# Exploring an antibody interface through mutation

The target is a ribosomal protein/NADH dehydrogenase domain-containing protein from Fungi incertae sedis.

Target sequence: MTIGRFTQQLKELRIHCSQTAAGSKGTRDFVLNQFAQIKSANPTIPILVREAQNVEARVFGRYANGVERKIVLESLDESSVAEKIRQIVETAPSRAQV

Starting antibody Fv, with each chain numbered sequentially: VH: EVQLVQSGPELKKPGASVKVSCKASGYTYTSLSVNWVRQAPGQGLEWMGWIGDGPGAQTYADDFKGRFVFSLDTSVSTAYLQISSLKAEDTAVYYCERFSNNNNWGQGTLVTVSS VL: DIQVTQSPSSLSASVGDRVTITCITSTDILNFLNWYQQKPGKVPKLLISGAKKLQPGVPSRFSGSGSGTDFTLTISSLQPEDVATYYCLQDFGSPYTFGQGTKVEIK

Predicted complex (target, then binder):
Amino acid sequence: MTIGRFTQQLKELRIHCSQTAAGSKGTRDFVLNQFAQIKSANPTIPILVREAQNVEARVFGRYANGVERKIVLESLDESSVAEKIRQIVETAPSRAQV
Amino acid sequence: EVQLVQSGPELKKPGASVKVSCKASGYTYTSLSVNWVRQAPGQGLEWMGWIGDGPGAQTYADDFKGRFVFSLDTSVSTAYLQISSLKAEDTAVYYCERFSNNNNWGQGTLVTVSS
Amino acid sequence: DIQVTQSPSSLSASVGDRVTITCITSTDILNFLNWYQQKPGKVPKLLISGAKKLQPGVPSRFSGSGSGTDFTLTISSLQPEDVATYYCLQDFGSPYTFGQGTKVEIK
Repeated sequence: MTIGRFTQQLKELRIHCSQTAAGSKGTRDFVLNQFAQIKSANPTIPILVREAQNVEARVFGRYANGVERKIVLESLDESSVAEKIRQIVETAPSRAQV
Repeated sequence: EVQLVQSGPELKKPGASVKVSCKASGYTYTSLSVNWVRQAPGQGLEWMGWIGDGPGAQTYADDFKGRFVFSLDTSVSTAYLQISSLKAEDTAVYYCERFSNNNNWGQGTLVTVSS
Repeated sequence: DIQVTQSPSSLSASVGDRVTITCITSTDILNFLNWYQQKPGKVPKLLISGAKKLQPGVPSRFSGSGSGTDFTLTISSLQPEDVATYYCLQDFGSPYTFGQGTKVEIK
């Protein structure tokens, strides 16, 4: 099973990683292999990928209620990155019980 | 390679509770997310929901909101399905499946509820 | 919720026959449809992901087609080891939904 349509409460997804560091390999692989299909399923939600040297791999979700969540992705493999991103994009903090 | 190993078969009476375990073995990392799938005898597959290891990271399909509770213990890489107030119609094989983009199913746990 | 209607519920065919199984969804799910095979007494096995992507180790006689709301699994030449129940699954939106299943038998 894969990541499809996001929760309606998610307003922005941001993914940060290093272009070269080993700790970002799982995150780079996720972006390479899964980003296009996720974007096609969620065309109106901004998904920002930013790469820099020596940056910790991480993902941020910003929600309709103004809350932001952060999950560290450093040193996770692609599968574990997908699992963490699923949590961000398929659930919402505090106001939405699931 | 990651393997999902589920607890053994259970025979229960109506009104009892059961807790099925699903242990991920053969890997170490901080993430565990599983789908739970039910299959009643001679019937099709039914998605029950999923659970991840973050706060509030769970979703139940409508028919499973109530007596069915997912939990995780990340210290032992184990997901759990607890069913309370068991009914005869809860008789089924219960599968865990790791979310990610691989085809990784537990072997299934038969729960039999009979008087 | 996204409804998935799978047909036929069962079929019987001869070795070498072309077999088709269809799934129709209540809404456009793009290509977010998967096909599983469950042999008797076994756990489900993913055959095809993303409507058309054949999984490693799956024989090339299996293929998937379709997008949007209409999807087809094809077995180009049925073999004895293909006796199983086949399920589609939509993973476009929660709750995820299986088709009812298609039991395939050899005459």

Every structure here, and every gain, loss or tie in binding, is computed rather than measured.

## 1. Heavy Phe99 to tyrosine

Does tyrosine in place of heavy Phe99 cost us any binding? Yes, the predicted loss is large. This CDR-H3 phenylalanine nestles among target Met1, Thr2, Ile3, Ala82, Glu83 and Arg86, whereas the mutant cannot be placed reliably on the target. Tyrosine adds only a hydroxyl, so the pocket may lack room or a partner for it.

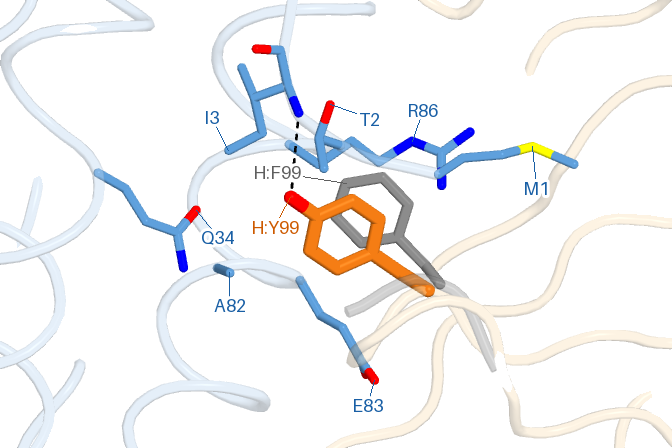
Tyrosine (orange) in place of heavy Phe99 (gray), with target residues including Met1, Ile3 and Glu83 in blue. Throughout, dashed lines are the polar contacts of just the one model drawn; the description keeps to bonds found in a majority of the models.

## 2. Light Tyr96 to tryptophan

Is binding preserved with tryptophan in place of light Tyr96? No, it is predicted to fall sharply. The CDR-L3 tyrosine touches target Met1 and hydrogen-bonds to target Arg86 and Glu90. No dependable complex emerges with tryptophan, perhaps because it is bulkier and lacks the hydroxyl.

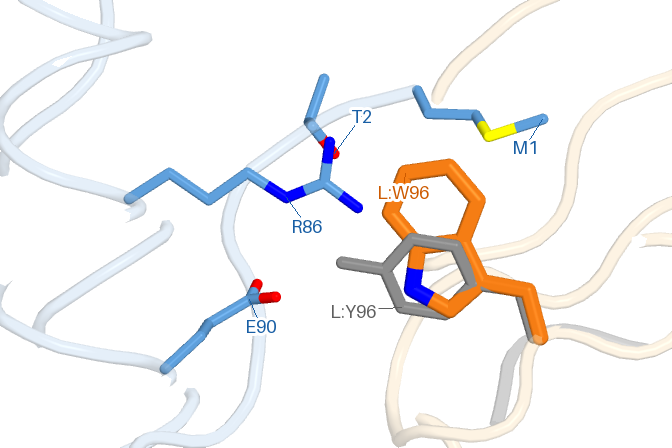
Tryptophan in place of light Tyr96, overlaid on the earlier pose beside target Met1, Arg86 and Glu90.

## 3. Light Leu30 to isoleucine

Would isoleucine in place of light Leu30 make binding weaker or stronger? Probably neither; the predictions are roughly equal. Both of these similar hydrophobic residues rest against target Ala41 from CDR-L1, and leucine stays.

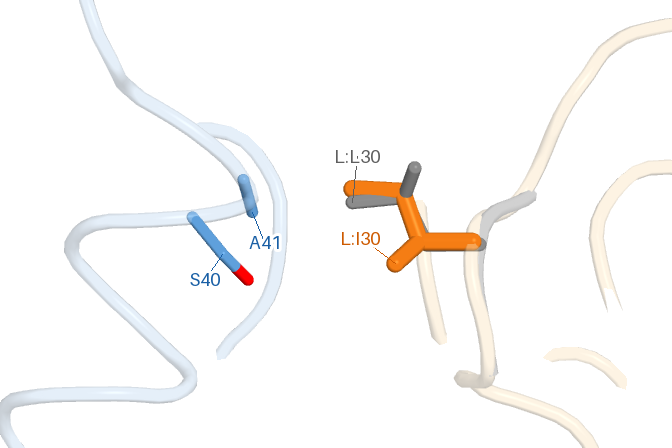
Isoleucine in place of light Leu30, with target Ser40 and Ala41.

## 4. Heavy Phe99 to glutamate

True or false: glutamate in place of heavy Phe99 weakens binding? True, modelled binding is far weaker. The ring that lies between the target's N-terminus and its Glu83 helix is gone, and the mutant has no convincing bound arrangement. Burying a negative charge beside target Glu83 is likely to be costly.

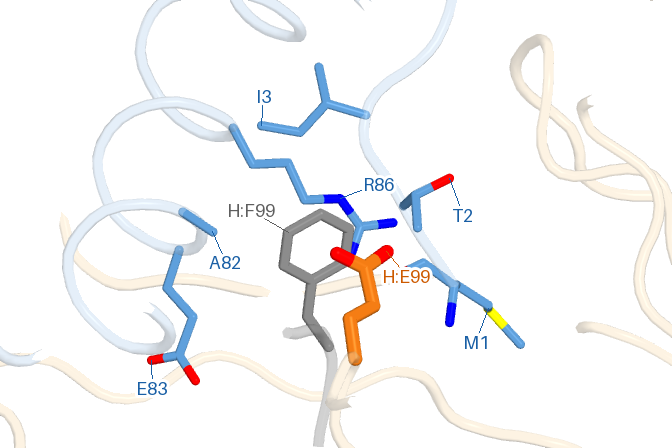
Glutamate in place of heavy Phe99, overlaid on the earlier pose beside target Met1, Ile3 and Glu83.

## 5. Heavy Arg98 to asparagine

How does asparagine in place of heavy Arg98 change affinity? It is predicted to lower it greatly. This CDR-H3 arginine forms a salt bridge with target Glu83, which a short, neutral asparagine cannot reproduce. That may explain the drop, although the mutant's position on the target is uncertain.

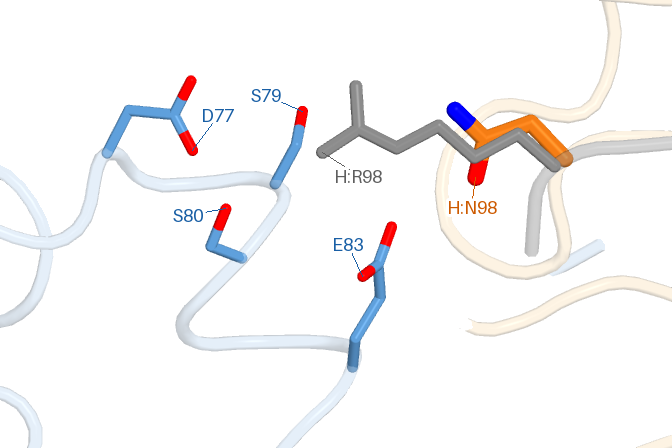
Asparagine in place of heavy Arg98, overlaid on the earlier pose beside target Ser79, Ser80 and Glu83.

## 6. Light Tyr96 to arginine

Does arginine in place of light Tyr96 cost us any binding? No, it gains predicted binding, and this mutant becomes the best design so far. Tyrosine's contacts give way to a salt bridge with target Glu90 and a hydrogen bond to the backbone of target Thr2. Heavy Glu97 and light Phe98 also engage target Met1, while heavy Trp50 loses its hydrogen bond to target Glu90. The gains apparently outweigh both that loss and the nearby positive charge of target Arg86.

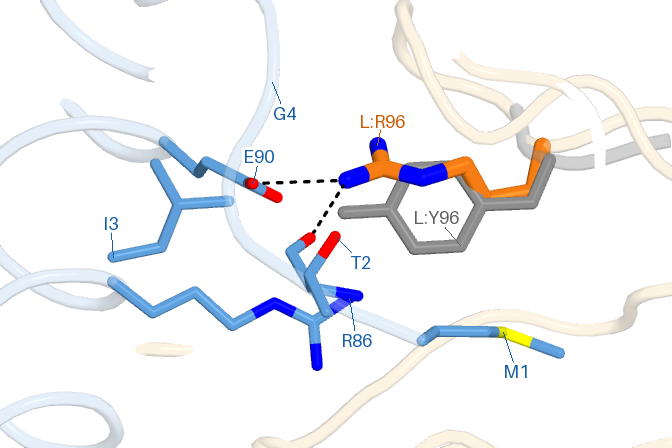
Arginine in place of light Tyr96, with target Thr2, Arg86 and Glu90.

## 7. Heavy Asp53 to tryptophan

Is binding preserved with tryptophan in place of heavy Asp53? No, computed binding is much reduced from the best design so far. The CDR-H2 aspartate makes a salt bridge with target Lys84 and a hydrogen bond with target Gln87, while tryptophan merely leans on the lysine. Backbone hydrogen bonds from heavy Gly54 to target Gln87 and heavy Ser100 to target Met1 also disappear. Bulk seems a poor substitute for these polar links.

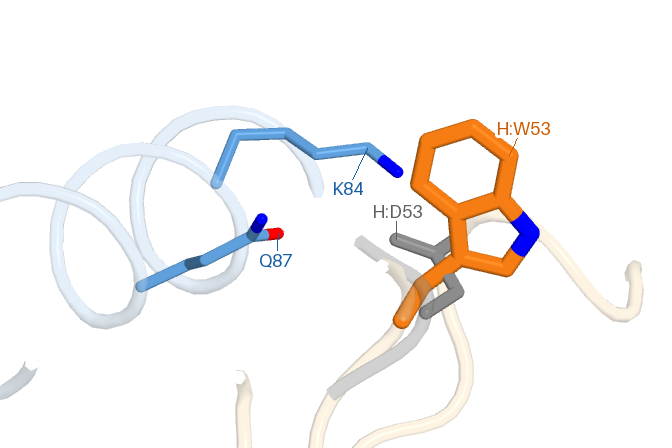
Tryptophan in place of heavy Asp53, with target Lys84 and Gln87.

## 8. Heavy Ser33 to tryptophan

Would tryptophan in place of heavy Ser33 make binding weaker or stronger? Much weaker, the prediction says. The CDR-H1 serine touches target Glu83, and tryptophan additionally reaches target Arg86 and Gln87. The light chain gains contacts too, but heavy Asn35 and Trp47 let go of target Met1, and heavy Asn35 loses its hydrogen bond to target Arg86. The large ring may push the target out of its seat.

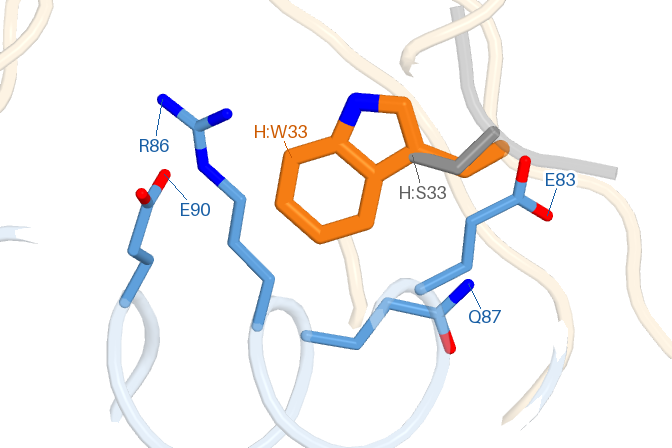
Tryptophan in place of heavy Ser33, with target Glu83, Arg86 and Gln87.

## 9. Light Phe32 to tyrosine

True or false: tyrosine in place of light Phe32 weakens binding? False; predicted binding barely shifts, and phenylalanine stays. Either ring in CDR-L1 lies against target Gly4, Gln37 and Ala41. Tyrosine adds a hydrogen bond to the backbone of target Ile3, which may only repay the cost of taking its hydroxyl out of water.

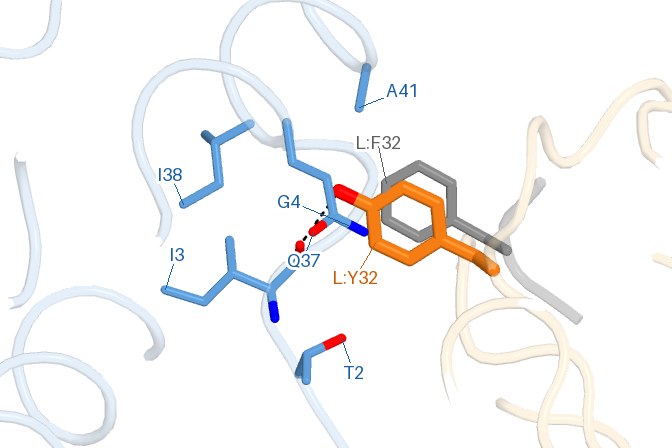
Tyrosine in place of light Phe32, with target Ile3, Gly4, Gln37 and Ala41.

## 10. Heavy Ser33 to arginine

How does arginine in place of heavy Ser33 change affinity? Expected affinity drops steeply. Serine's neighbour, target Glu83, could in principle pair with arginine, yet the mutant yields no trustworthy complex. Together with the tryptophan result, this suggests that space here is tight.

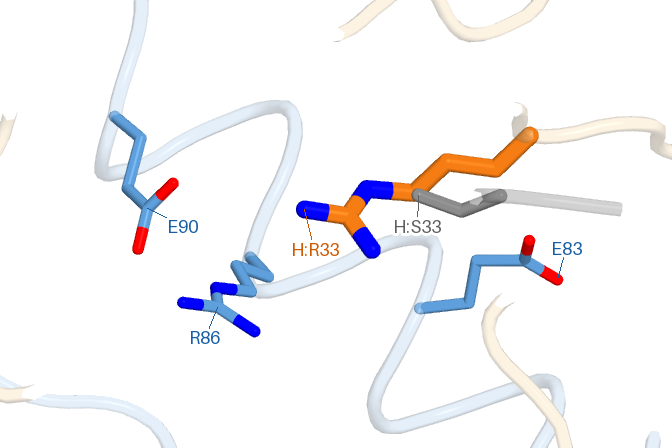
Arginine in place of heavy Ser33, with target Glu83, Arg86 and Glu90.

## 11. Heavy Asp53 to leucine

Does leucine in place of heavy Asp53 cost us any binding? Yes, much of the modelled binding is lost, and how the mutant would dock is unclear. Leucine cannot make aspartate's polar bonds to target Lys84 and Gln87. Since tryptophan also does poorly, the missing chemistry probably matters more than size.

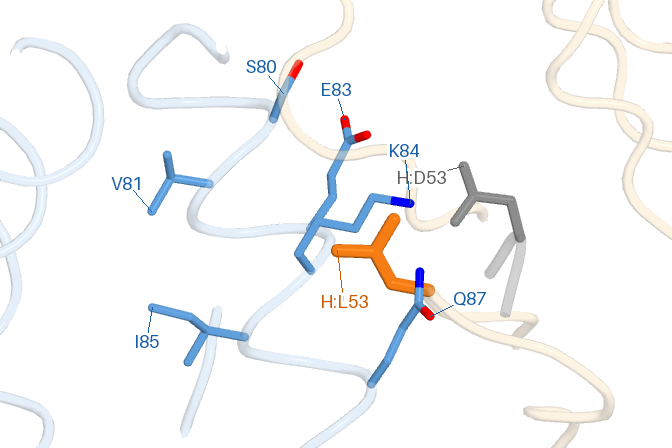
Leucine in place of heavy Asp53, overlaid on the earlier pose beside target Lys84 and Gln87.

## 12. Light Leu89 to tryptophan

Is binding preserved with tryptophan in place of light Leu89? No, it is predicted to decline. The CDR-L3 leucine touches target Met1, but tryptophan finds no lasting target contact, and heavy Asn35, Trp47 and Glu97 lose their hold on that methionine. New contacts elsewhere, including a hydrogen bond from heavy Trp50 to target Glu90, do not seem to offset the disturbed pocket.

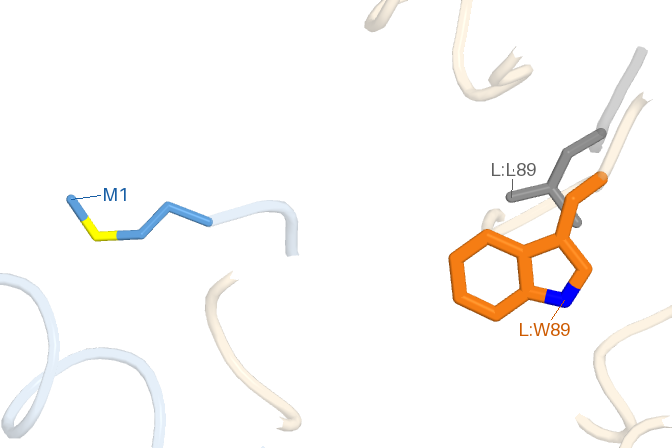
Tryptophan in place of light Leu89, with target Met1.

## 13. Heavy Gly54 to glutamate

Would glutamate in place of heavy Gly54 make binding weaker or stronger? Stronger, by prediction, so it joins light Arg96 in the best design so far. This CDR-H2 position keeps its backbone hydrogen bond to target Gln87. The new side chain lies along target Ile71, Lys84 and Gln87 and forms a salt bridge with the lysine, a plausible source of the gain. Heavy Thr30 and Ser31 also add contacts, while light Phe98 leaves target Met1.

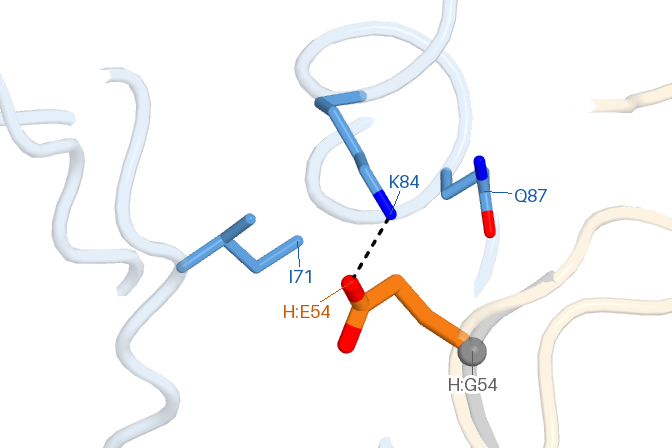
Glutamate in place of heavy Gly54, with target Ile71, Lys84 and Gln87.

## 14. Heavy Pro55 to tyrosine

True or false: tyrosine in place of heavy Pro55 weakens binding? False, computed binding strengthens, and the mutation is carried forward. The CDR-H2 proline has no consistent target contact, whereas tyrosine covers target Arg69, Lys70 and Ile71 and hydrogen-bonds to that lysine's backbone. Heavy Ala57 also reaches target Thr91, though the recent gains at heavy Thr30 and Ser31 vanish. Extending the interface along this target strand likely explains the benefit.

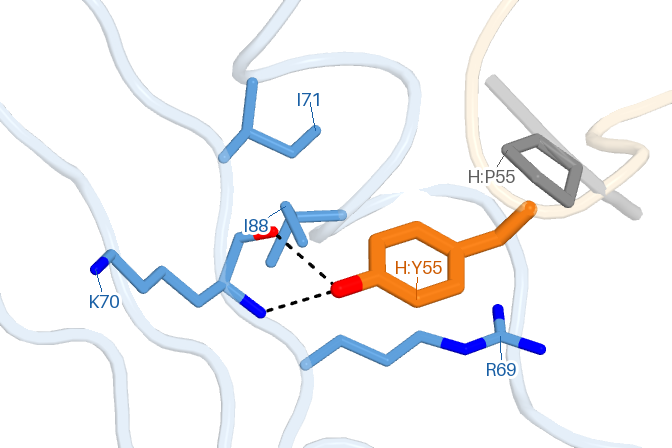
Tyrosine in place of heavy Pro55, with target Arg69, Lys70 and Ile71.

## 15. Light Asp91 to isoleucine

How does isoleucine in place of light Asp91 change affinity? Predicted affinity is about the same, so aspartate stays. Isoleucine keeps this CDR-L3 position's contact with target Met1 but drops its hydrogen bonds to target Thr2. Elsewhere, heavy Asn35 and Trp47 release target Met1, light Phe32 meets it, and heavy Ser100 bonds to target Glu83. The contacts do not clearly explain the tie.

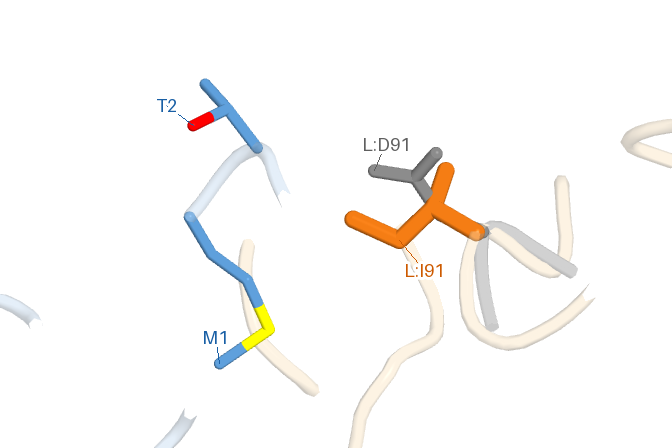
Isoleucine in place of light Asp91, with target Met1 and Thr2.

## What this target wants

The best design overall combines light Arg96, heavy Glu54 and heavy Tyr55. It is predicted to bind far better than the starting antibody, with a confidently modelled interface.

Final sequence: VH: EVQLVQSGPELKKPGASVKVSCKASGYTYTSLSVNWVRQAPGQGLEWMGWIGDEYGAQTYADDFKGRFVFSLDTSVSTAYLQISSLKAEDTAVYYCERFSNNNNWGQGTLVTVSS VL: DIQVTQSPSSLSASVGDRVTITCITSTDILNFLNWYQQKPGKVPKLLISGAKKLQPGVPSRFSGSGSGTDFTLTISSLQPEDVATYYCLQDFGSPRTFGQGTKVEIK

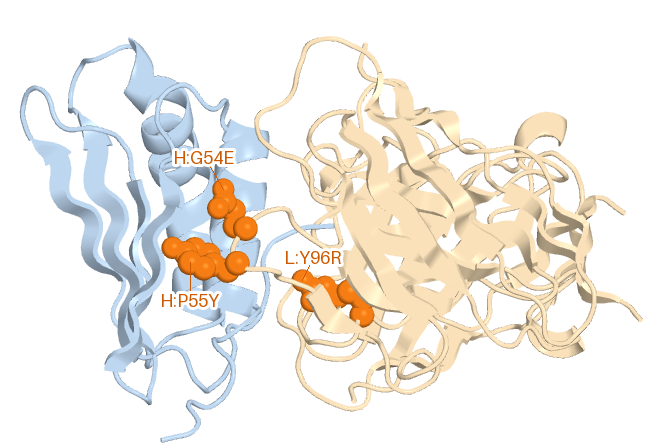
The whole final complex, with the target pale blue, the binder pale orange and the side chains that differ from the start as orange spheres.

The predictions favor a snug pocket around target Met1, lined by heavy Phe99, Asn35 and Trp47 and light Leu89. Along the target helix they favor complementary charges: heavy Arg98 for target Glu83, heavy Asp53 and Glu54 for target Lys84, and light Arg96 for target Glu90. They also reward a tyrosine at heavy position 55 that reaches the neighbouring strand.

Light positions 30, 32 and 91 tolerate the mutations tried, without clear benefit. The predictions argue against large side chains at heavy 33, tryptophan at light 89 or 96, added polarity at heavy 99, and removing the charge at heavy 53 or 98.